# Substitutions in a minibinder against a Halobacteroidaceae chemotaxis protein

The binder covers a surface made largely of β-strands on a chemotaxis signal transduction protein from Halobacteroidaceae, where exposed backbone edges lie among hydrophobic and charged side chains.

Target sequence: MANTEQMIIFDIGNEKFGIRITRVHEIIRMKEITELPDTSEYFAGIINLRGDIISVIDLRRRFGVKSREDTDETRIIVVGFKGQDVGLIVDAVSEVLHIDPADIDDPPQSMVSIKNNYLIGIAKSEDDMINILDLDNLLESKEDIKIEK

Starting binder, 93 residues: GIETVSLKEFKEEAKERLKEVKKMKLSEKAREILGEEEEEAKEDGRSEMGLSFVKEDGEVKAFVFVFDPEDDEDTFTMRAYELSEEVVKEILQ

In silico complex, binder last:
């Protein structure tokens, strides 16, 4: 009946990324973001989501891609991490991937990129390559979510 | 296997799946739990709801999804609520 993993597929620039749907609490349209001083360049600020204050990271800045302007397709993906919600700004949420775990390839070790340390693997769907993110590794980075005093 | 589906297709499949589960002959306890979980997920009477089964680490989980009825076909907003393991086991028997 249920034999595959499911990933939310999103765009950052011209690249496709996936995260496990079990990690997604919510996908919302852009909201007014309250910026905070003296935070990392990847920390976009905070938002109020139904009375809860959550931190928002701009994945477009984190991965250094040109597509930093907001559009009608821009979304915040709210994920759970260590018992709290964290928002991730992406250029679009486009598809859902159904995939057998055995069909997830290891990321290429010889291809060095800024995002290579945060990949679980690669999935190829037709002519698209989907970069499957390791959210825990990404969000444990001290550069992204640590707020200096 | 590997398959991508559009957000529209995902939403419609999830809505149909929820209808199928509601037609099943579940125990009274499972029906009560599912009903409570649906009410907890529903924000008002206008939300569209769906259900999907997800495999994670060899375990099957189920989620109720809440969709905004004012979203268009190409994009949507979504909230996800995990169903209890008790209800999932009865559905999958």
């Amino acid at each position: 009946m249920a034999n595959t993993e499911q990933m939310i597929i999103f765009d950052i620039g011209n690249e496709k990324f996936g995260i496990r749907i079990t990690r997604v609490h919510e996908i919302i349209r852009m909201k007014e973001i309250t910026e905070l001083p003296d935070t990392s360049e990847y920390f976009a600020g905070i938002i109020n989501l139904r009375g809860d204050i959550i931190s928002v990271i701009d994945l477009r800045r984190r991965f250094g891609v040109k597509s930093r302007e907001d559009t009608d397709e821009t979304r915040i993906i709210v994920v759970g991490f260590k018992g709290q919600d964290v928002g991730l700004i992406v250029d679009a949420v486009s598809e859902v991937l159904h995939i057998d775990p055995a069909d997830i390839d290891d990321p290429p070790q010889s291809m060095v990129s800024i995002k290579n340390n945060y990949l679980i693997g690669i999935a190829k769907s037709e002519d698209d390559m989907i970069n499957i993110l390791d959210l825990d590794n990404l969000l444990e980075s001290k550069e992204d979510i640590k707020i200096e005093k | 296997g590997i398959e991508t589906v559009s957000l529209k297709e995902f939403k419609e499949e999830a809505k149909e799946r929820l209808k199928e589960v509601k037609k099943m002959k579940l125990s009274e306890k499972a029906r009560e739990i599912l009903g409570e979980e649906e009410e907890e997920a529903k924000e008002d009477g206008r939300s569209e709801m769906g259900l999907s089964f997800v495999k994670e680490d060899g375990e099957v989980k189920a989620f109720v999804f809440v969709f905004d009825p004012e979203d268009d076909e190409d994009t949507f907003t979504m909230r996800a609520y995990e169903l209890s393991e008790e209800v999932v086991k009865e559905i999958l028997q």

All structures and binding outcomes here are computed, not measured. Each mutant is built on and compared with the reference, the best design so far. Substituted residues belong to the binder, and the partners they contact belong to the target.

1. Val54 to Lys with Thr77 to Arg is predicted to strongly disfavor binding. In the reference, Val54 rests against the target's Ile21 and Thr22, and Thr77 against Ile27, Ile28 and Arg29. The mutant cannot be placed reliably on the target. Long, positive side chains may suit these partly hydrophobic sites poorly, though either substitution could be responsible.

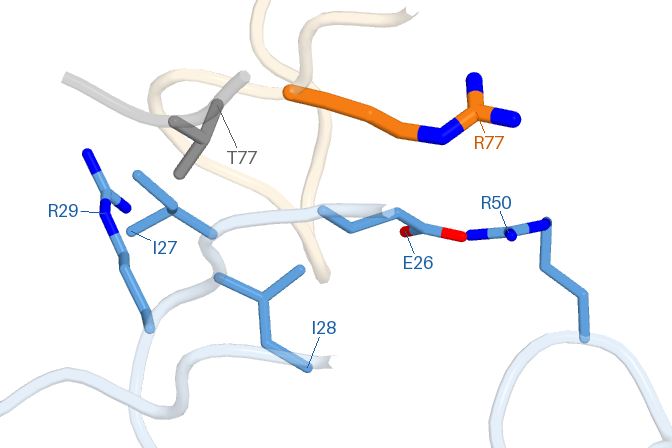
Thr77 to Arg, with the old side chain gray, the new one orange, and target residues including Ile27, Ile28 and Arg29 blue. The close-ups each come from a single predicted structure, whose polar contacts are dashed; the text follows the consensus of the predictions, so the two can differ.

2. With Phe10 to Val, Phe53 to Arg and Phe63 to Asn, the binder appears in the model to bind far less tightly. The three rings cover the target's Ile21 and Val96, Met1, and Thr22, respectively. Removing them together probably strips away too much nonpolar surface, and no dependable arrangement of the complex emerges.

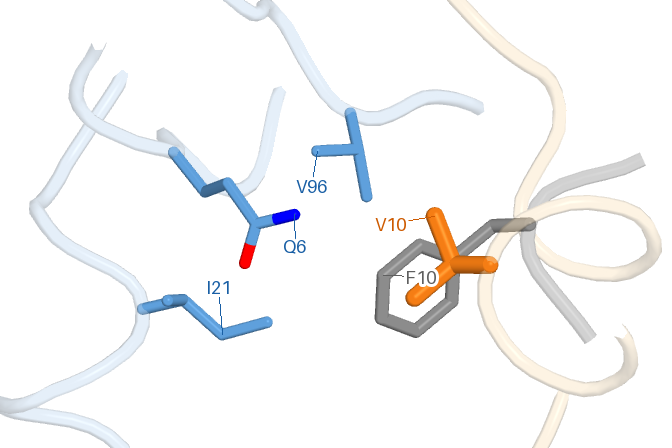
Phe10 to Val, with the target's Gln6, Ile21 and Val96.

3. If Ile2 to Arg and Glu56 to Thr are introduced, the predicted verdict is severe impairment. Ile2 nestles among the target's Ile99, Asp103, Lys124 and Ser125, whereas arginine only grazes that area, plausibly because its charge resists burial. Thr56 still meets Thr22 but loses glutamate's hydrogen bond to it and the salt bridge to Arg20.

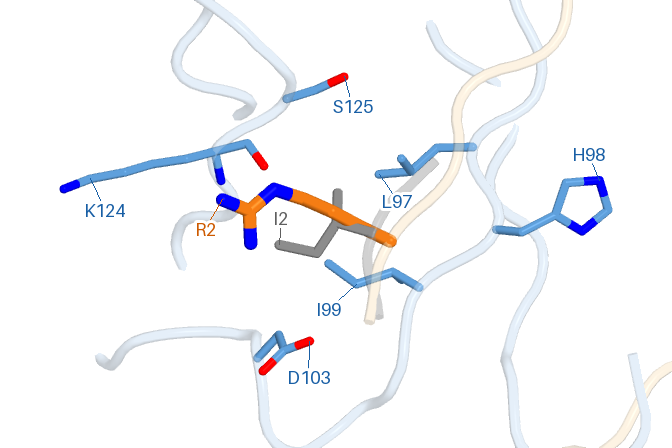
Ile2 to Arg, with the target's Ile99, Asp103, Lys124 and Ser125.

4. Should the binder carry Val5 to Pro and Phe63 to Val, its computed affinity falls sharply. Val5 makes a backbone hydrogen bond with the target's Val96, and Phe63 lies against Thr22. Proline lacks an amide hydrogen and could disrupt the strand pairing, but the mutant's placement is too uncertain to confirm this.

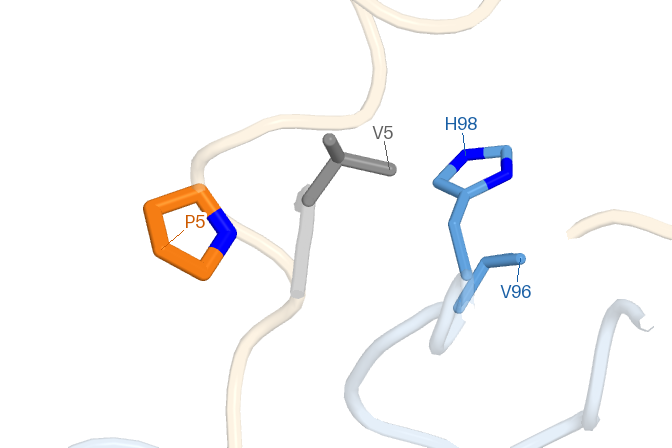
Val5 to Pro, laid onto the earlier design's pose, with the target's Val96 and His98.

5. For the Glu43 to His and Ala80 to Gly mutant, predicted affinity holds about steady. Position 43 has no lasting target contact either way. Gly80 keeps the backbone hydrogen bond to the target's His25, which needs no side chain. The starting design remains the reference.

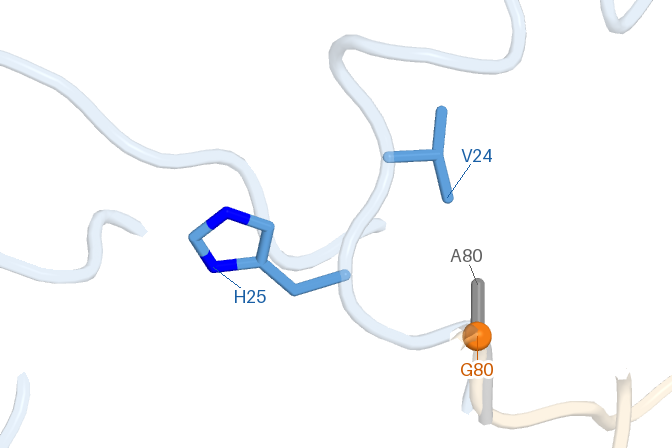
Ala80 to Gly, with the target's Val24 and His25.

6. Glu56 to Met with Thr77 to Ser strongly disfavors binding in the model. Met56 touches the target's Thr22 but gives up glutamate's polar bonds. Serine, lacking threonine's methyl group, merely brushes Ile27, Ile28 and Arg29. That looser fit may matter, although the two effects cannot be separated.

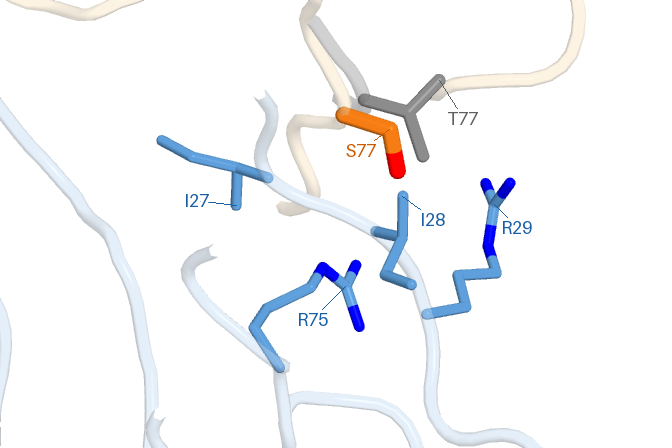
Thr77 to Ser, with the target's Ile27, Ile28, Arg29 and Arg75.

7. With Phe76 to Leu and Met78 to Phe, the binder is predicted to bind more tightly. Phe78 retains methionine's contact and backbone hydrogen bond with the target's Ile27 and extends to Val24 and Glu26. Position 76 makes only glancing contact before and after. The broader ring at 78 is the likelier contributor, though it is not tested alone. Both substitutions enter the reference.

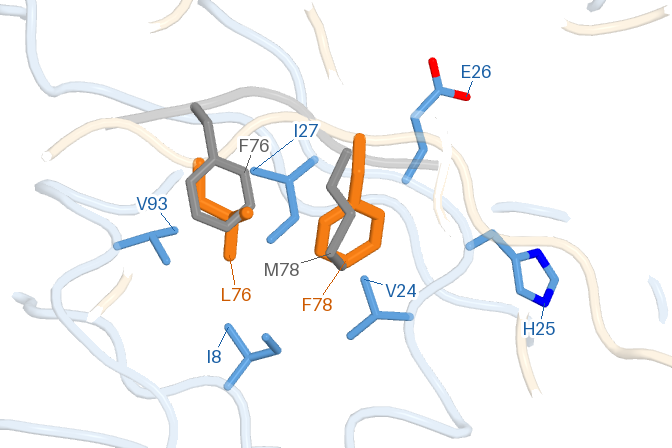
Met78 to Phe and Phe76 to Leu, with the target's Ile8, Val24, Glu26 and Ile27.

8. If Gly1 to Ser, Lys55 to Leu and Glu56 to Asp are introduced, the computed verdict is improvement. Ser1 preserves the backbone bonds to the target's Asp100 and Asp103. Leu55 keeps lysine's contact with Asn3 and backbone bond to Thr4, while spreading over Thr4, Glu5 and Pro101, which suggests better nonpolar packing. Asp56 loses the Arg20 salt bridge and Thr22 hydrogen bond, so neither seems essential here. All three substitutions are carried forward.

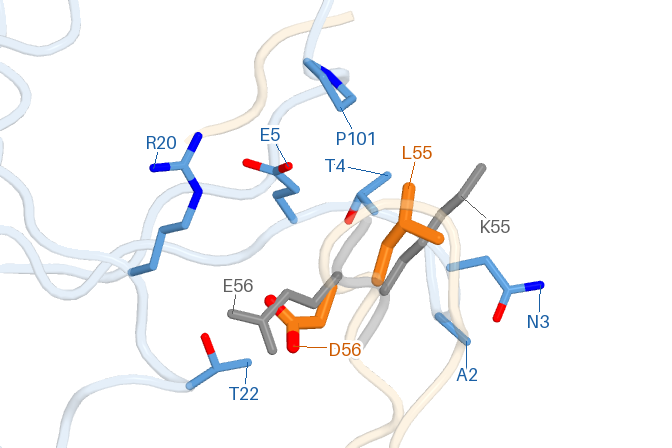
Lys55 to Leu and Glu56 to Asp, with the target's Asn3, Thr4, Glu5, Arg20, Thr22 and Pro101.

9. Should the binder carry Glu3 to Val and Thr75 to Trp, its predicted affinity drops steeply. Val3 keeps the backbone bond to the target's His98. Thr75 skims Arg29 and Arg75, while the bulky tryptophan lies against Glu73. Elsewhere, the binder's Ile2 loses Leu97 and its Phe78 loses Glu26, but these shifts do not clearly explain so large a drop.

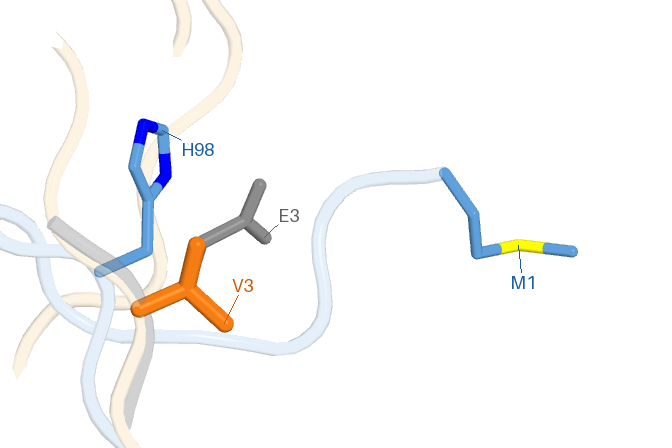
Glu3 to Val, with the target's Met1 and His98.

10. For the Val54 to Phe, Thr75 to Glu and Glu82 to Met mutant, modelled affinity declines. Phe54 meets the same target residues as valine, Glu75 gains salt bridges to Arg29 and Arg75, and position 82 stays out of contact. However, the binder's Leu55 loses Glu5 and Pro101, and its Val5 loses side-chain contact with Val96. The larger ring may displace its neighbors.

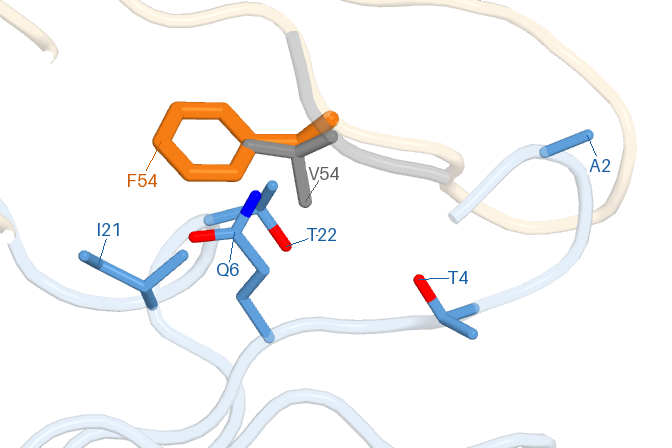
Val54 to Phe, with the target's Gln6, Ile21 and Thr22.

11. Glu3 to Ala, Leu55 to Lys and Asp71 to Ser together are predicted to disfavor binding heavily. Ala3 holds the backbone bond to the target's His98. Restoring lysine at 55 forfeits Glu5, Pro101 and the backbone bond to Thr4, while Ser71 loses the Arg29 salt bridge. This fits a preference for leucine at 55 without isolating it.

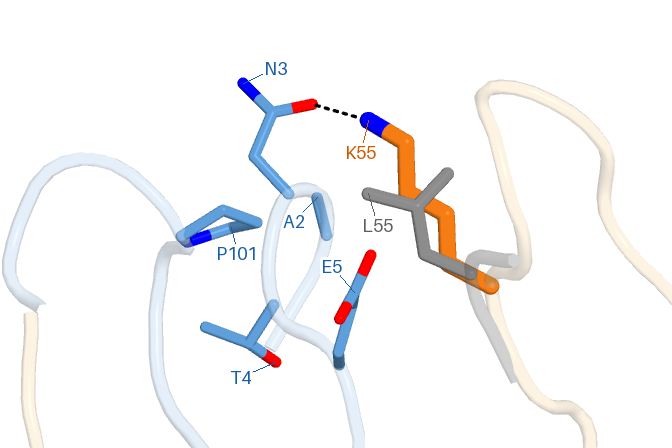
Leu55 to Lys, with the target's Asn3, Thr4, Glu5 and Pro101.

12. With Glu3 to Tyr and Phe53 to Gln, the binder is expected to bind about as tightly. Tyr3 keeps the backbone bond to the target's His98 and adds packing and further hydrogen bonding there. Gln53 maintains the backbone bond to Gln6, so a ring seems dispensable at 53. The reference is unchanged.

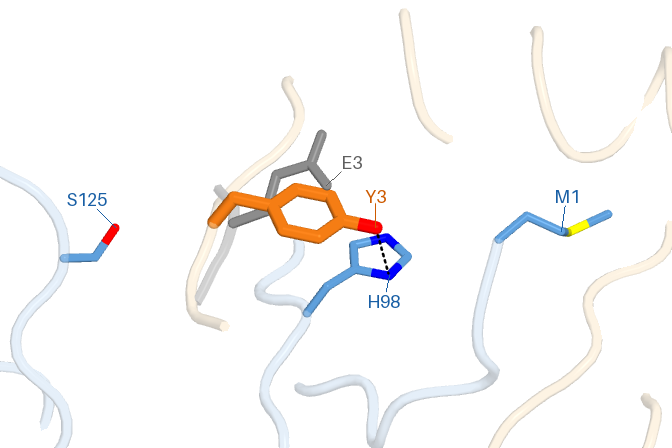
Glu3 to Tyr, with the target's Met1, His98 and Ser125.

13. If Thr4 to Arg, Glu16 to Lys and Asp44 to Glu are introduced, the predicted verdict is essentially no change. The binder's Thr4 touches the target's Glu95 and hydrogen bonds to Ser125. Arginine forms salt bridges with Glu95, Glu126 and Asp128 but approaches the target's Lys16, and repulsion or the cost of shedding water may cancel the benefit. The binder's position 16 stays out of contact, and Glu44 only skims Arg50.

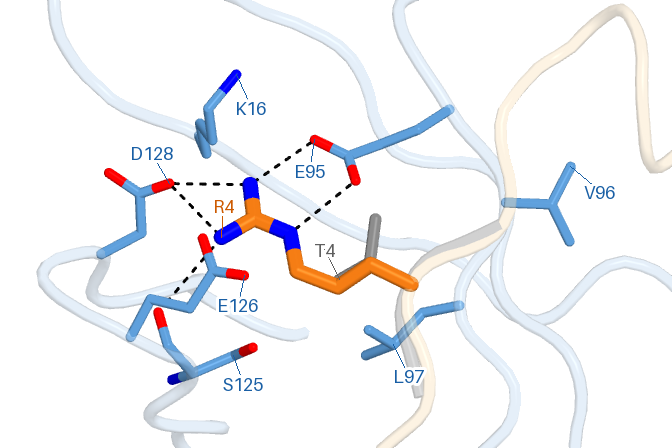
Thr4 to Arg, with the target's Lys16, Glu95, Glu126 and Asp128.

14. Should the binder carry Thr4 to Arg and Phe63 to Ile, its computed affinity holds roughly steady. Arg4 again pairs with the target's Glu95 and Asp128 near Lys16. Ile63 keeps the Thr22 contact and reaches Ile21, which the binder's Val54 loses, so packing seems redistributed more than increased. Neither Arg4 mutant replaces the reference.

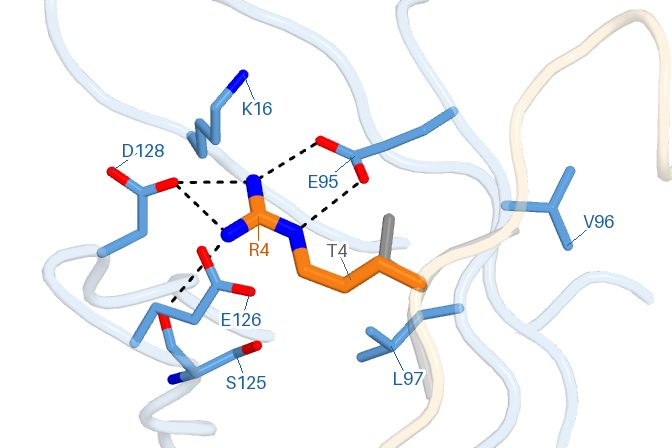
Thr4 to Arg, with the target's Lys16, Glu95, Ser125 and Asp128.

15. For the Leu55 to Thr and Phe78 to His mutant, predicted affinity declines drastically. Thr55 trades leucine's contacts for a hydrogen bond to the backbone of the target's Ala2. His78 leaves Ile8 and Ile27, and its backbone pairs with His25 instead of Ile27. The binder's Thr77 also loses Ile27 and Ile28, suggesting that the strand slips when these hydrophobic anchors turn polar.

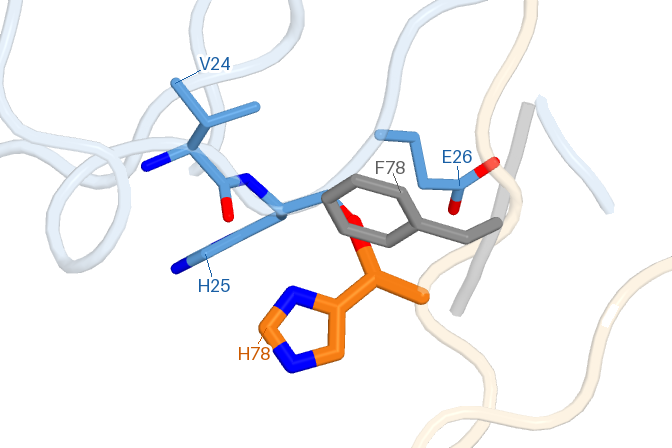
Phe78 to His, with the old binder laid onto the new pose, beside the target's Val24, His25 and Glu26.

The best design overall is mutant 8, combining Gly1 to Ser, Lys55 to Leu, Glu56 to Asp, Phe76 to Leu and Met78 to Phe. It is predicted to bind far better than the starting design, with a confidently modelled interface.

Final binder: SIETVSLKEFKEEAKERLKEVKKMKLSEKAREILGEEEEEAKEDGRSEMGLSFVLDDGEVKAFVFVFDPEDDEDTLTFRAYELSEEVVKEILQ

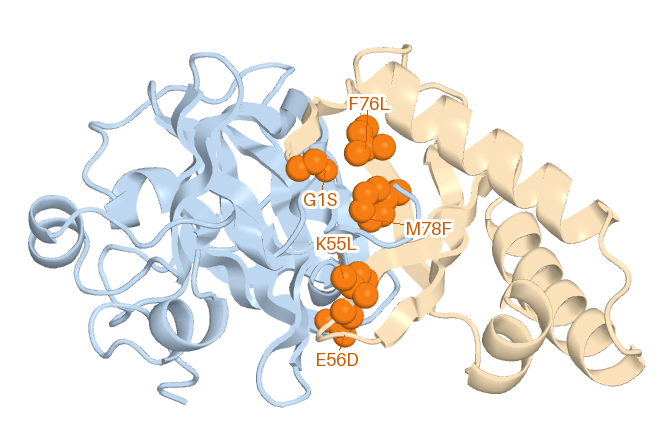
The final complex, with the target pale blue, the binder pale orange, and side chains that differ from the start as orange spheres.

The predictions favor a binder that pairs its backbone with the target's strand edges: binder positions 3 and 5 with His98 and Val96, 55 with Thr4, and 78 and 80 with Ile27 and His25. Around these bonds they favor hydrophobic side chains, with Ile2 beside the target's Leu97 and Ile99, Phe10 over Ile21 and Val96, Leu55 reaching Pro101, and Phe78 across Ile8, Val24 and Ile27. Compact, branched residues appear to suit 54 and 77, and Asp71 supplies a salt bridge to the target's Arg29.

Because the substitutions come in groups, each preference is an inference. The predictions argue against charged or polar replacements at the hydrophobic anchors, proline in a pairing strand, and extra bulk at 54. Binder positions 4, 53 and 80 tolerate some change, while added salt bridges at 4 or 75 bring no predicted gain in the combinations tried.